# Antibody Fv design against a Mycolicibacterium DUF3263 domain-containing protein

Target sequence: MATLNDLEQRMLDLEREDWSTSPGGKELAIRERLGLRVMRYYQLLNRLITTEAALAYDPITVNRLLRIRDRRHEAREKARA

Starting Fv: VH: EVKLHQSGAELVNPGASVKISCKAPGYSITRFEVEWVKQRPGHGLEWIGEIDPKLRKINYNEKFKDKATFTADTSSNTAYMQLSSLTSDDSAVYYCAKDDVIYWGQGTTVTVSS VL: DIELTQSPSSMYASLGERVTITCKASQDIDEFLNWFQQKPGKSPKTLIYHADELQDGVPSRFSGSGSGQDYSLIISSLEFEDMGIYYCLQTFDDTFTFGGGTKLELK

A model of the two together, with the target as the first chain:
């Protein structure tokens, strides 16, 4: 039943863009376009990508972000071991 | 990874002003909000506020609105906090910080003489 | 402003002991809570952000938990270097506020 609100859609749309050649550009866009603190954005994004509504809205982006999160979590576990 | 470097200790007279600097060598200060924190023995820690140098947005803790002034100079890649009308209550260690106070500078001790 | 109440204000613990420090917020802060450690004469070092995210370079014996108003920092097996003062910080509100601190001393 839940659908994404405007902010949630804009967050995923921002993630869909290619930031690989623009260091710091995504963080500026978060602050400037979305009006969010960067750390708050990432916490909200981590929650958002686990929802069915987000997956339905942009499955390619959501699945990519889930893979990145899982790889980051695995790397942190290895560094602590 | 980002290291915040602050200006050195200050010994100042009551009624004077002091300006503390904060740099992030190798990183542009336009990429993040710079935050300021006061630590005084026996009074704990207090968040003074923050500046977004790129968007030129400032948020002061109401308690410090008439005491602290934030500026940033993007050409020198430096953020500043000025403290005015100094009293003994302003003697403290002041930190700059980044990313919702996750990264801390080394601190700047301000001592207001009698 | 949101008040954060840390408990205990101070404690003694032995090497290898499991230590729990709590932080209670005056309202729901939706897991926007950081923990940091400060040793005498040093700047603070962040351990945990967003209630349960371990900062890079922090030993895995540190963990965080909680939601709503109630949060905890846990040291699973106390090490000699863990002595210091531990603070919580909420970043939910427009004005950030700190807990009063918990001084941890080794027996």
């Amino acid at each position: 039943m839940a659908t994404l609100n405007d902010l949630e859609q804009r967050m995923l749309d921002l993630e869909r863009e290619d930031w690989s050649t623009s260091p710091g550009g995504k963080e500026l866009a978060i602050r400037e376009r979305l009006g969010l603190r960067v750390m708050r954005y990432y916490q909200l994004l981590n929650r958002l990508i686990t929802t069915e509504a987000a997956l339905a809205y942009d499955p390619i982006t959501v699945n990519r972000l889930l893979r990145i999160r899982d790889r980051r979590h695995e790397a942190r576990e290895k560094a602590r071991a | 990874e980002v290291k915040l470097h602050q200006s050195g200790a200050e010994l100042v007279n009551p009624g004077a002003s002091v300006k503390i600097s904060c740099k992030a060598p190798g990183y542009s200060i336009t990429r993040f909000e710079v935050e300021w924190v006061k630590q005084r023995p026996g009074h704990g820690l207090e968040w003074i506020g923050e500046i977004d140098p790129k968007l030129r947005k400032i948020n002061y803790n109401e308690k410090f609105k008439d005491k602290a002034t934030f500026t940033a100079d993007t050409s020198s890649n430096t953020a500043y906090m000025q403290l005015s009308s100094l009293t003994s209550d302003d003697s403290a260690v002041y930190y700059c910080a980044k990313d919702d106070v996750i990264y801390w500078g080394q601190g700047t001790t301000v001592t207001v003489s009698s | 402003d949101i008040e954060l109440t840390q408990s205990p204000s101070s404690m003694y613990a032995s090497l290898g002991e499991r230590v729990t420090i709590t932080c209670k917020a005056s309202q729901d802060i939706d897991e926007f809570l950081n923990w940091f450690q400060q040793k005498p004469g040093k700047s603070p070092k962040t351990l945990i952000y967003h209630a349960d995210e371990l900062q890079d370079g922090v030993p895995s014996r540190f963990s965080g938990s909680g939601s709503g108003q109630d949060y905890s920092l846990i040291i699973s097996s106390l090490e000699f270097e863990d002595m210091g003062i531990y603070y919580c910080l909420q970043t939910f509100d427009d004005t950030f506020t700190f807990g009063g601190g918990t001084k941890l001393e080794l027996k």

Nothing here was measured experimentally; all structures and binding effects were computational predictions.

## The R40 and R31 sites

The first variant combined F to D at position L:32 with F to Y at position L:96 (H: and L: mark the sequentially numbered antibody chains; unprefixed residues are the target's). L:F32 had rested against R40 and Q43, and L:F96 against R37. In predicted binding, this was a step backward from the starting baseline. L:Y96 added a hydrogen bond to R37, but L:D32 hardly reached the target and neighboring hydrogen bonds to R40 and Q43 disappeared, probably outweighing the gain.

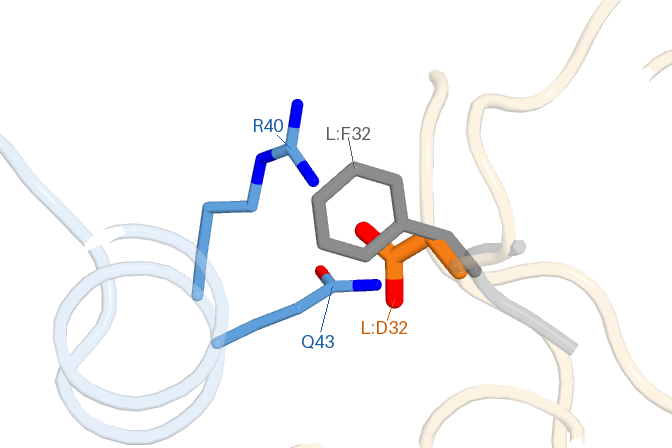
F to D at position L:32 beside R40 and Q43, with the old side chain gray, the new one orange and target residues blue. These views use one predicted model apiece and draw its polar contacts as dashes; a bond that most other predictions lack is treated as absent in the text.

Next came R to W at position H:31 and I to L at position H:102. H:R31 had made a backbone hydrogen bond to target R31, and H:I102 had touched M39. The modelled interaction was reinforced, and this became the baseline. H:W31 kept that bond, lay against P23 and G24 and hydrogen-bonded to the P23 backbone, while H:L102 still met M39. The indole's coverage of this loop was the likelier cause, though it was not tested alone.

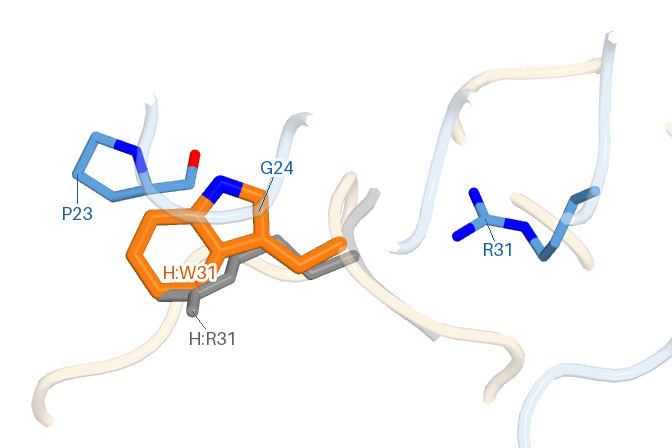
R to W at position H:31, with target P23, G24 and R31.

## Around R37

D to G at position H:99 was paired with D to T at position H:100. Both aspartates had contacted M39, and H:D100 had formed a salt bridge with R37. The baseline was predicted to be the far better binder. H:T100 still touched M39, but H:G99 scarcely did, and R37 lost its bridges to positions H:33, H:35 and H:100. The acidic cluster around this arginine appeared to have been disrupted.

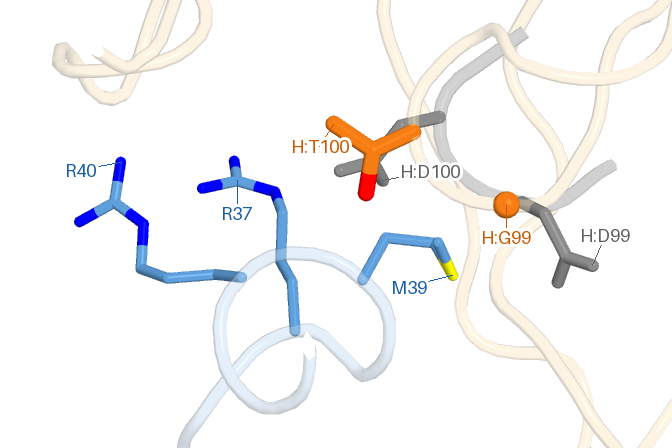
D to G at position H:99 and D to T at position H:100, with R37, M39 and R40.

Another variant carried T to V at position H:30 and F to L at position L:96, removing residues that had made a backbone hydrogen bond to R31 and packed against R37, respectively. Predicted affinity worsened sharply. Both replacements only grazed their partners, and the H:E33 bridge to R37 broke. The ring at L:96 may have helped hold R37 among the acids.

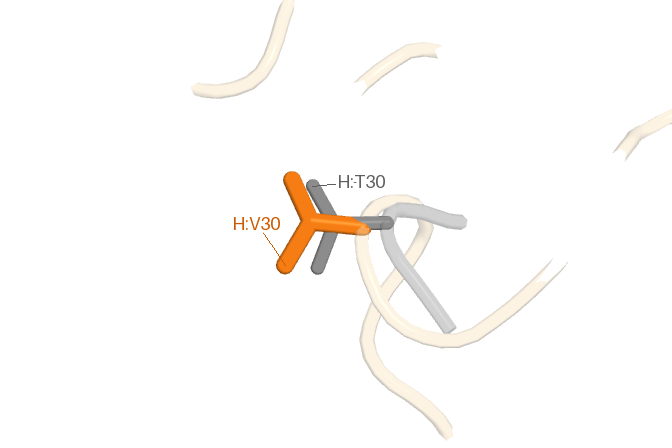
T to V at position H:30, with no target residue near enough to be drawn.

## The P23–E32 region and other contacts

L to F at position H:55 accompanied E to K at position L:31. H:L55 had nestled against L28, R31 and E32, while L:E31 had only brushed Q43 and R47. For modelled binding, the pair was detrimental. H:F55 lost L28, and L:K31 remained peripheral. Poorer fit or positive charge near R47 could have been responsible.

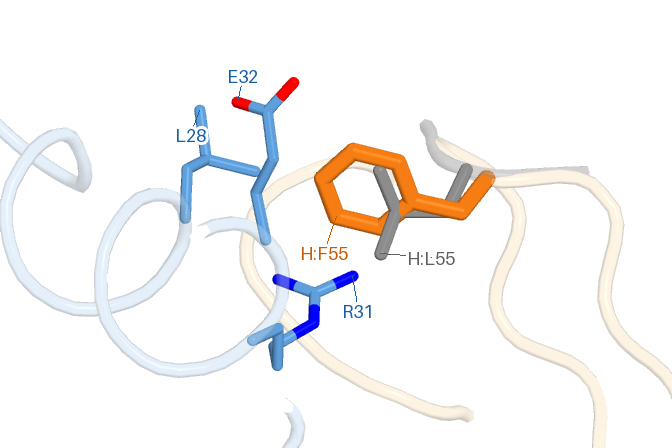
L to F at position H:55, with L28, R31 and E32.

W to K at position H:31 and L to I at position H:102 replaced the residues covering P23 and G24 and touching M39, respectively. This form was expected to grip the target much less tightly. H:I102 still met M39, but H:K31 kept only the backbone bond to R31. The H:E33–R37 bridge and H:L55–L28 contact also went, suggesting wider loosening.

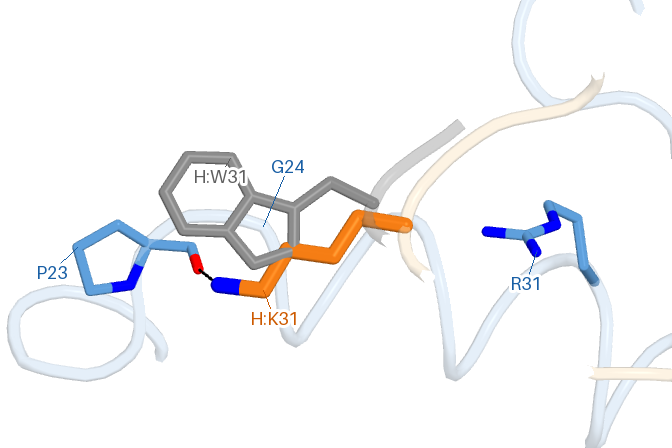
W to K at position H:31, with target P23, G24 and R31.

W to H at position H:31 was combined with E to W at position H:35. The tryptophan had covered the P23 loop, and the glutamate had bridged to R37. In computed binding, this was a large step backward. No reliable complex emerged, so contacts could not explain it, although a bulky ring in the acidic cluster was a plausible problem.

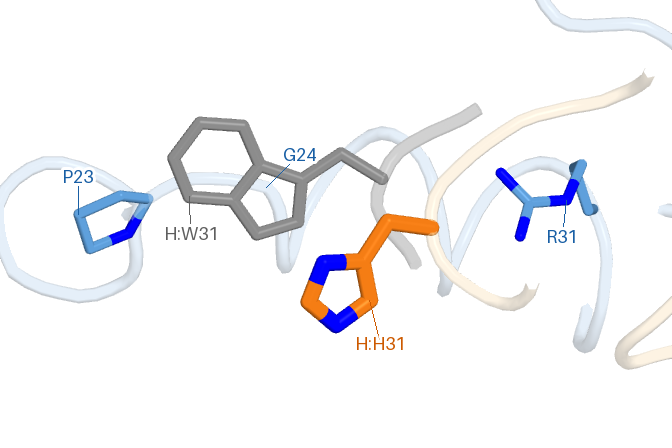
W to H at position H:31, with target P23, G24 and R31.

W to K at position H:31 returned with K to Y at position H:54, again replacing the ring over P23 and G24, along with a lysine that had leaned on L28. The predicted interaction was severely undermined. H:Y54 retained L28 and hydrogen-bonded to E32, while H:K31 still reached G24 and the P23 backbone. However, packing against P23 was lost, as was the H:L55–L28 contact. The tryptophan's broad surface seemed to matter more than its hydrogen bond.

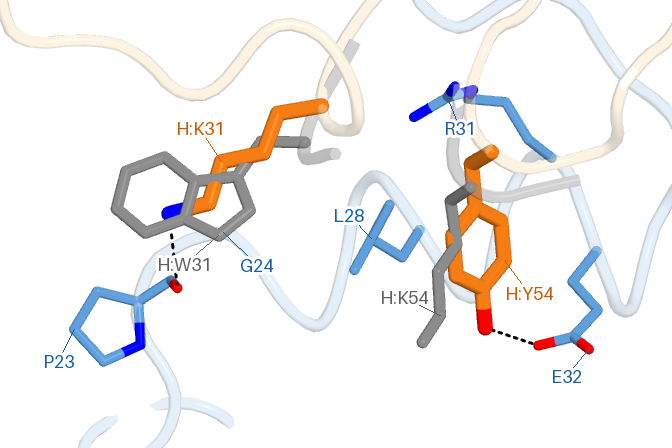
W to K at position H:31 and K to Y at position H:54, with target P23, G24, L28, R31 and E32.

## Light-chain loops facing R40

T to G at position L:91 and F to E at position L:92 altered residues that had each made a backbone hydrogen bond to R40. This variant was predicted to outperform the baseline and replaced it. L:G91 made no lasting contact and L:E92 barely reached R40, but L:D30 engaged R40 more closely and H:D100 packed against R37. Some hydrogen bonds were lost, including that from H:W31 to P23. Extra negative charge near the arginines may have helped.

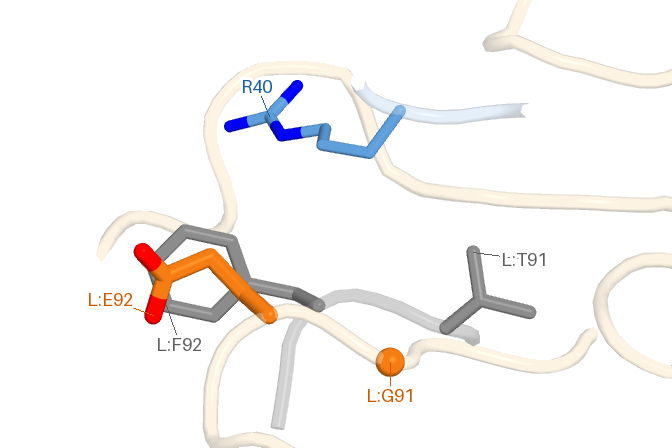
T to G at position L:91 and F to E at position L:92, with R40.

F to Q at position L:32 came with Y to V at position L:49. The phenylalanine had by then lain against R37 and R40, and the tyrosine against M39. Predicted affinity was roughly maintained, and the baseline stayed. L:Q32 kept R40 and L:V49 kept M39, so neither contact seemed to require a ring. H:W31 regained its bond to P23, while L:D94 let go of R37.

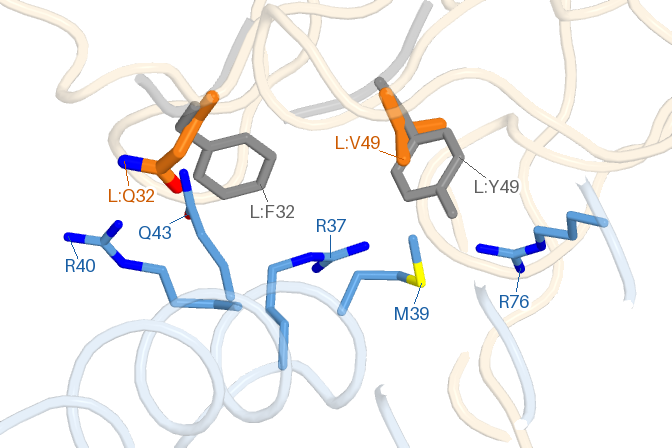
F to Q at position L:32 and Y to V at position L:49, with R37, M39, R40, Q43 and R76.

F to Q at position L:32 was then paired with G to T at position L:91. The phenylalanine had touched R37 and R40, whereas the glycine had no stable partner. For predicted binding, the combination was beneficial and became the baseline. L:Q32 lay against R40 and H:W31 recovered its P23 bond, but L:T91 made no persistent contact. The contacts did not clearly explain the gain; threonine may have steadied the loop.

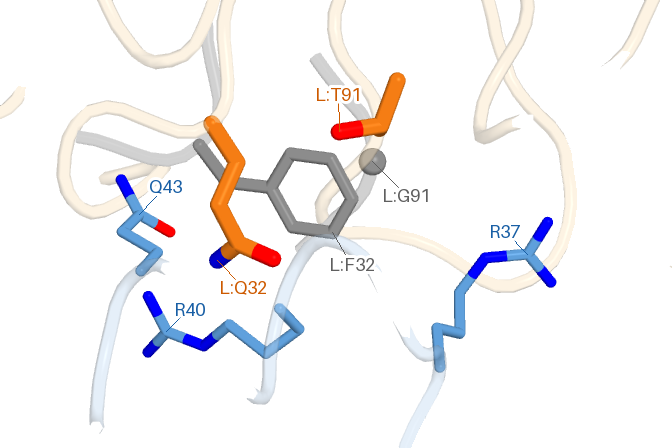
F to Q at position L:32 and G to T at position L:91, with R37, R40 and Q43.

## CDR-H3 and the R76 edge

D to P at position H:100 and D to G at position L:56 removed salt-bridge partners of R37 and R76, respectively. This form was computed to hold the target far less tightly. H:P100 retained only M39, L:G56 lost contact and L:L54 left R80, although L:E53 took over R76. That substitute bridge pointed to R37 as the costlier loss.

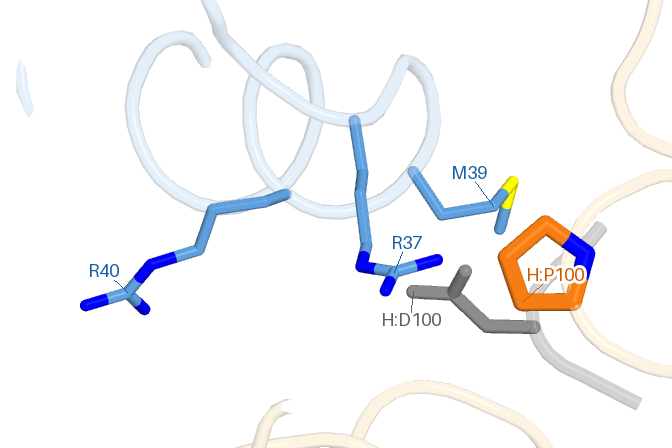
D to P at position H:100, with R37, M39 and R40.

L to V at position H:102 and D to N at position L:56 changed a contact with M39 and the bridge to R76. In modelled binding, this was neither a gain nor a loss, and it was not retained. Both new residues barely met their partners, suggesting that these contacts were dispensable.

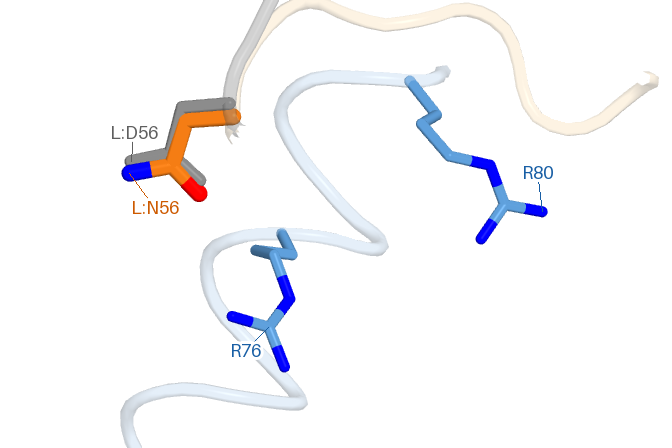
D to N at position L:56, with R76 and R80.

## CDR-L1 and the central arginines

E to Q at position L:31 accompanied Q to F at position L:32. L:E31 had bridged to R47 and made a backbone hydrogen bond to Q43, while L:Q32 had touched R40. The predicted interaction was weakened. L:F32 added packing against Q43, but L:Q31 lost both bonds, and L:E92 replaced L:D30 in bridging to R40. Reduced negative charge on CDR-L1 may have contributed.

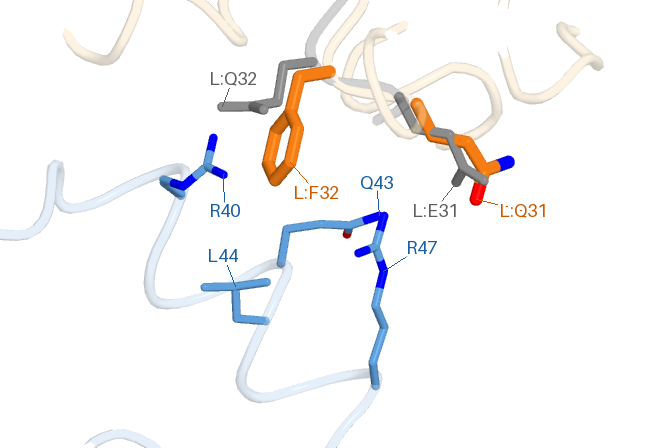
E to Q at position L:31 and Q to F at position L:32, with R40, Q43, L44 and R47.

D to T at position H:100 was combined with F to Y at position L:96. Both old residues had packed against R37, with H:D100 also bridging to it and touching M39. The baseline was expected to remain the better binder. H:T100 kept only M39, and a new hydrogen bond from L:Y96 to R37 apparently could not replace the charge pair.

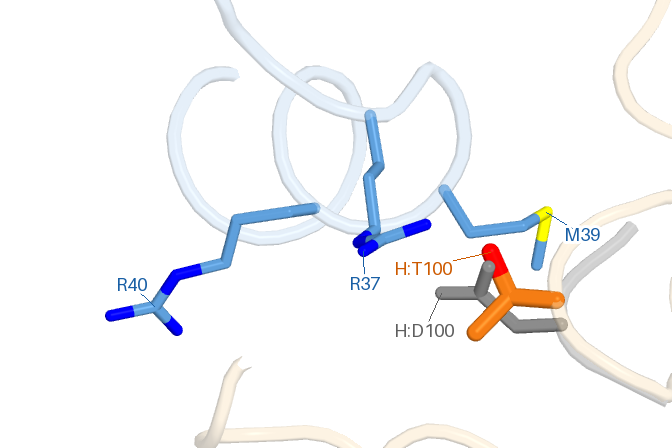
D to T at position H:100, with R37, M39 and R40.

D to E at position L:30 came with Y to F at position L:49. L:D30 had bridged to R40 and R47, and L:Y49 had contacted M39. Computed affinity was about unchanged, so the baseline stood. L:E30 bonded to R40 but lost R47, while L:F49 kept M39. Both mutations preserved side-chain character, which probably explained the tolerance.

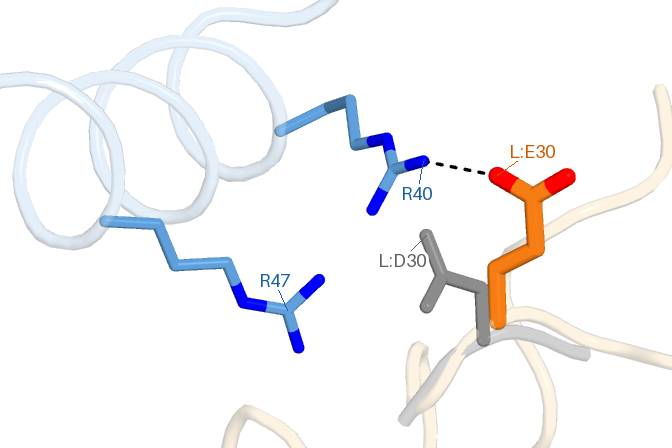
D to E at position L:30, with R40 and R47.

E to A at position L:31 and Q to E at position L:32 replaced the partner of Q43 and R47 and the glutamine beside R40. For predicted binding, the pair was neutral and was not adopted. L:A31 kept the backbone bond to Q43 but lost R47, while L:E32 gained a bridge to R40. Moving the charge seemed acceptable when the loop stayed equally acidic.

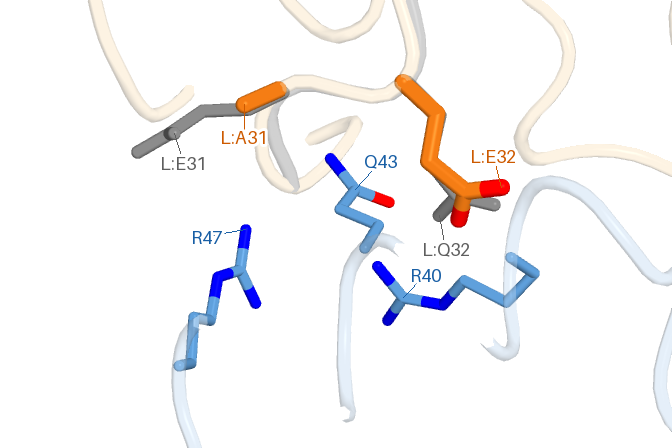
E to A at position L:31 and Q to E at position L:32, with R40, Q43 and R47.

## What the interface favored

The best design carried H:W31, H:L102, L:Q32 and L:E92, with L:T91 restored. It had a confidently modelled interface and was predicted to bind far better than the starting Fv.

Final Fv: VH: EVKLHQSGAELVNPGASVKISCKAPGYSITWFEVEWVKQRPGHGLEWIGEIDPKLRKINYNEKFKDKATFTADTSSNTAYMQLSSLTSDDSAVYYCAKDDVLYWGQGTTVTVSS VL: DIELTQSPSSMYASLGERVTITCKASQDIDEQLNWFQQKPGKSPKTLIYHADELQDGVPSRFSGSGSGQDYSLIISSLEFEDMGIYYCLQTEDDTFTFGGGTKLELK

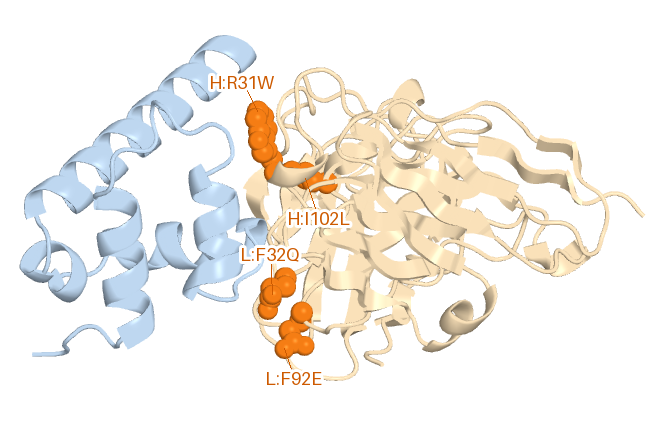
The final complex, with the target pale blue, the binder pale orange and side chains differing from the start as orange spheres.

The predictions favored an acidic binder for this arginine-rich surface, although paired mutations left individual contributions uncertain. R37 was best served by acids at H:33, H:35, H:50 and H:100, with phenylalanine at L:96. H:D52 paired with R31, while acids on CDR-L1 met R40 and R47 and could shift position somewhat. Tryptophan at H:31 suited P23 and G24, and leucine at H:55 suited L28. The M39 contacts at L:49 and H:102 tolerated smaller hydrophobic residues, and the R76 bridge appeared optional.

The predictions argued against removing acids around R37, replacing H:W31 with lysine or histidine, reducing the negative charge of CDR-L1, and giving up a salt bridge or broad packing for an extra hydrogen bond.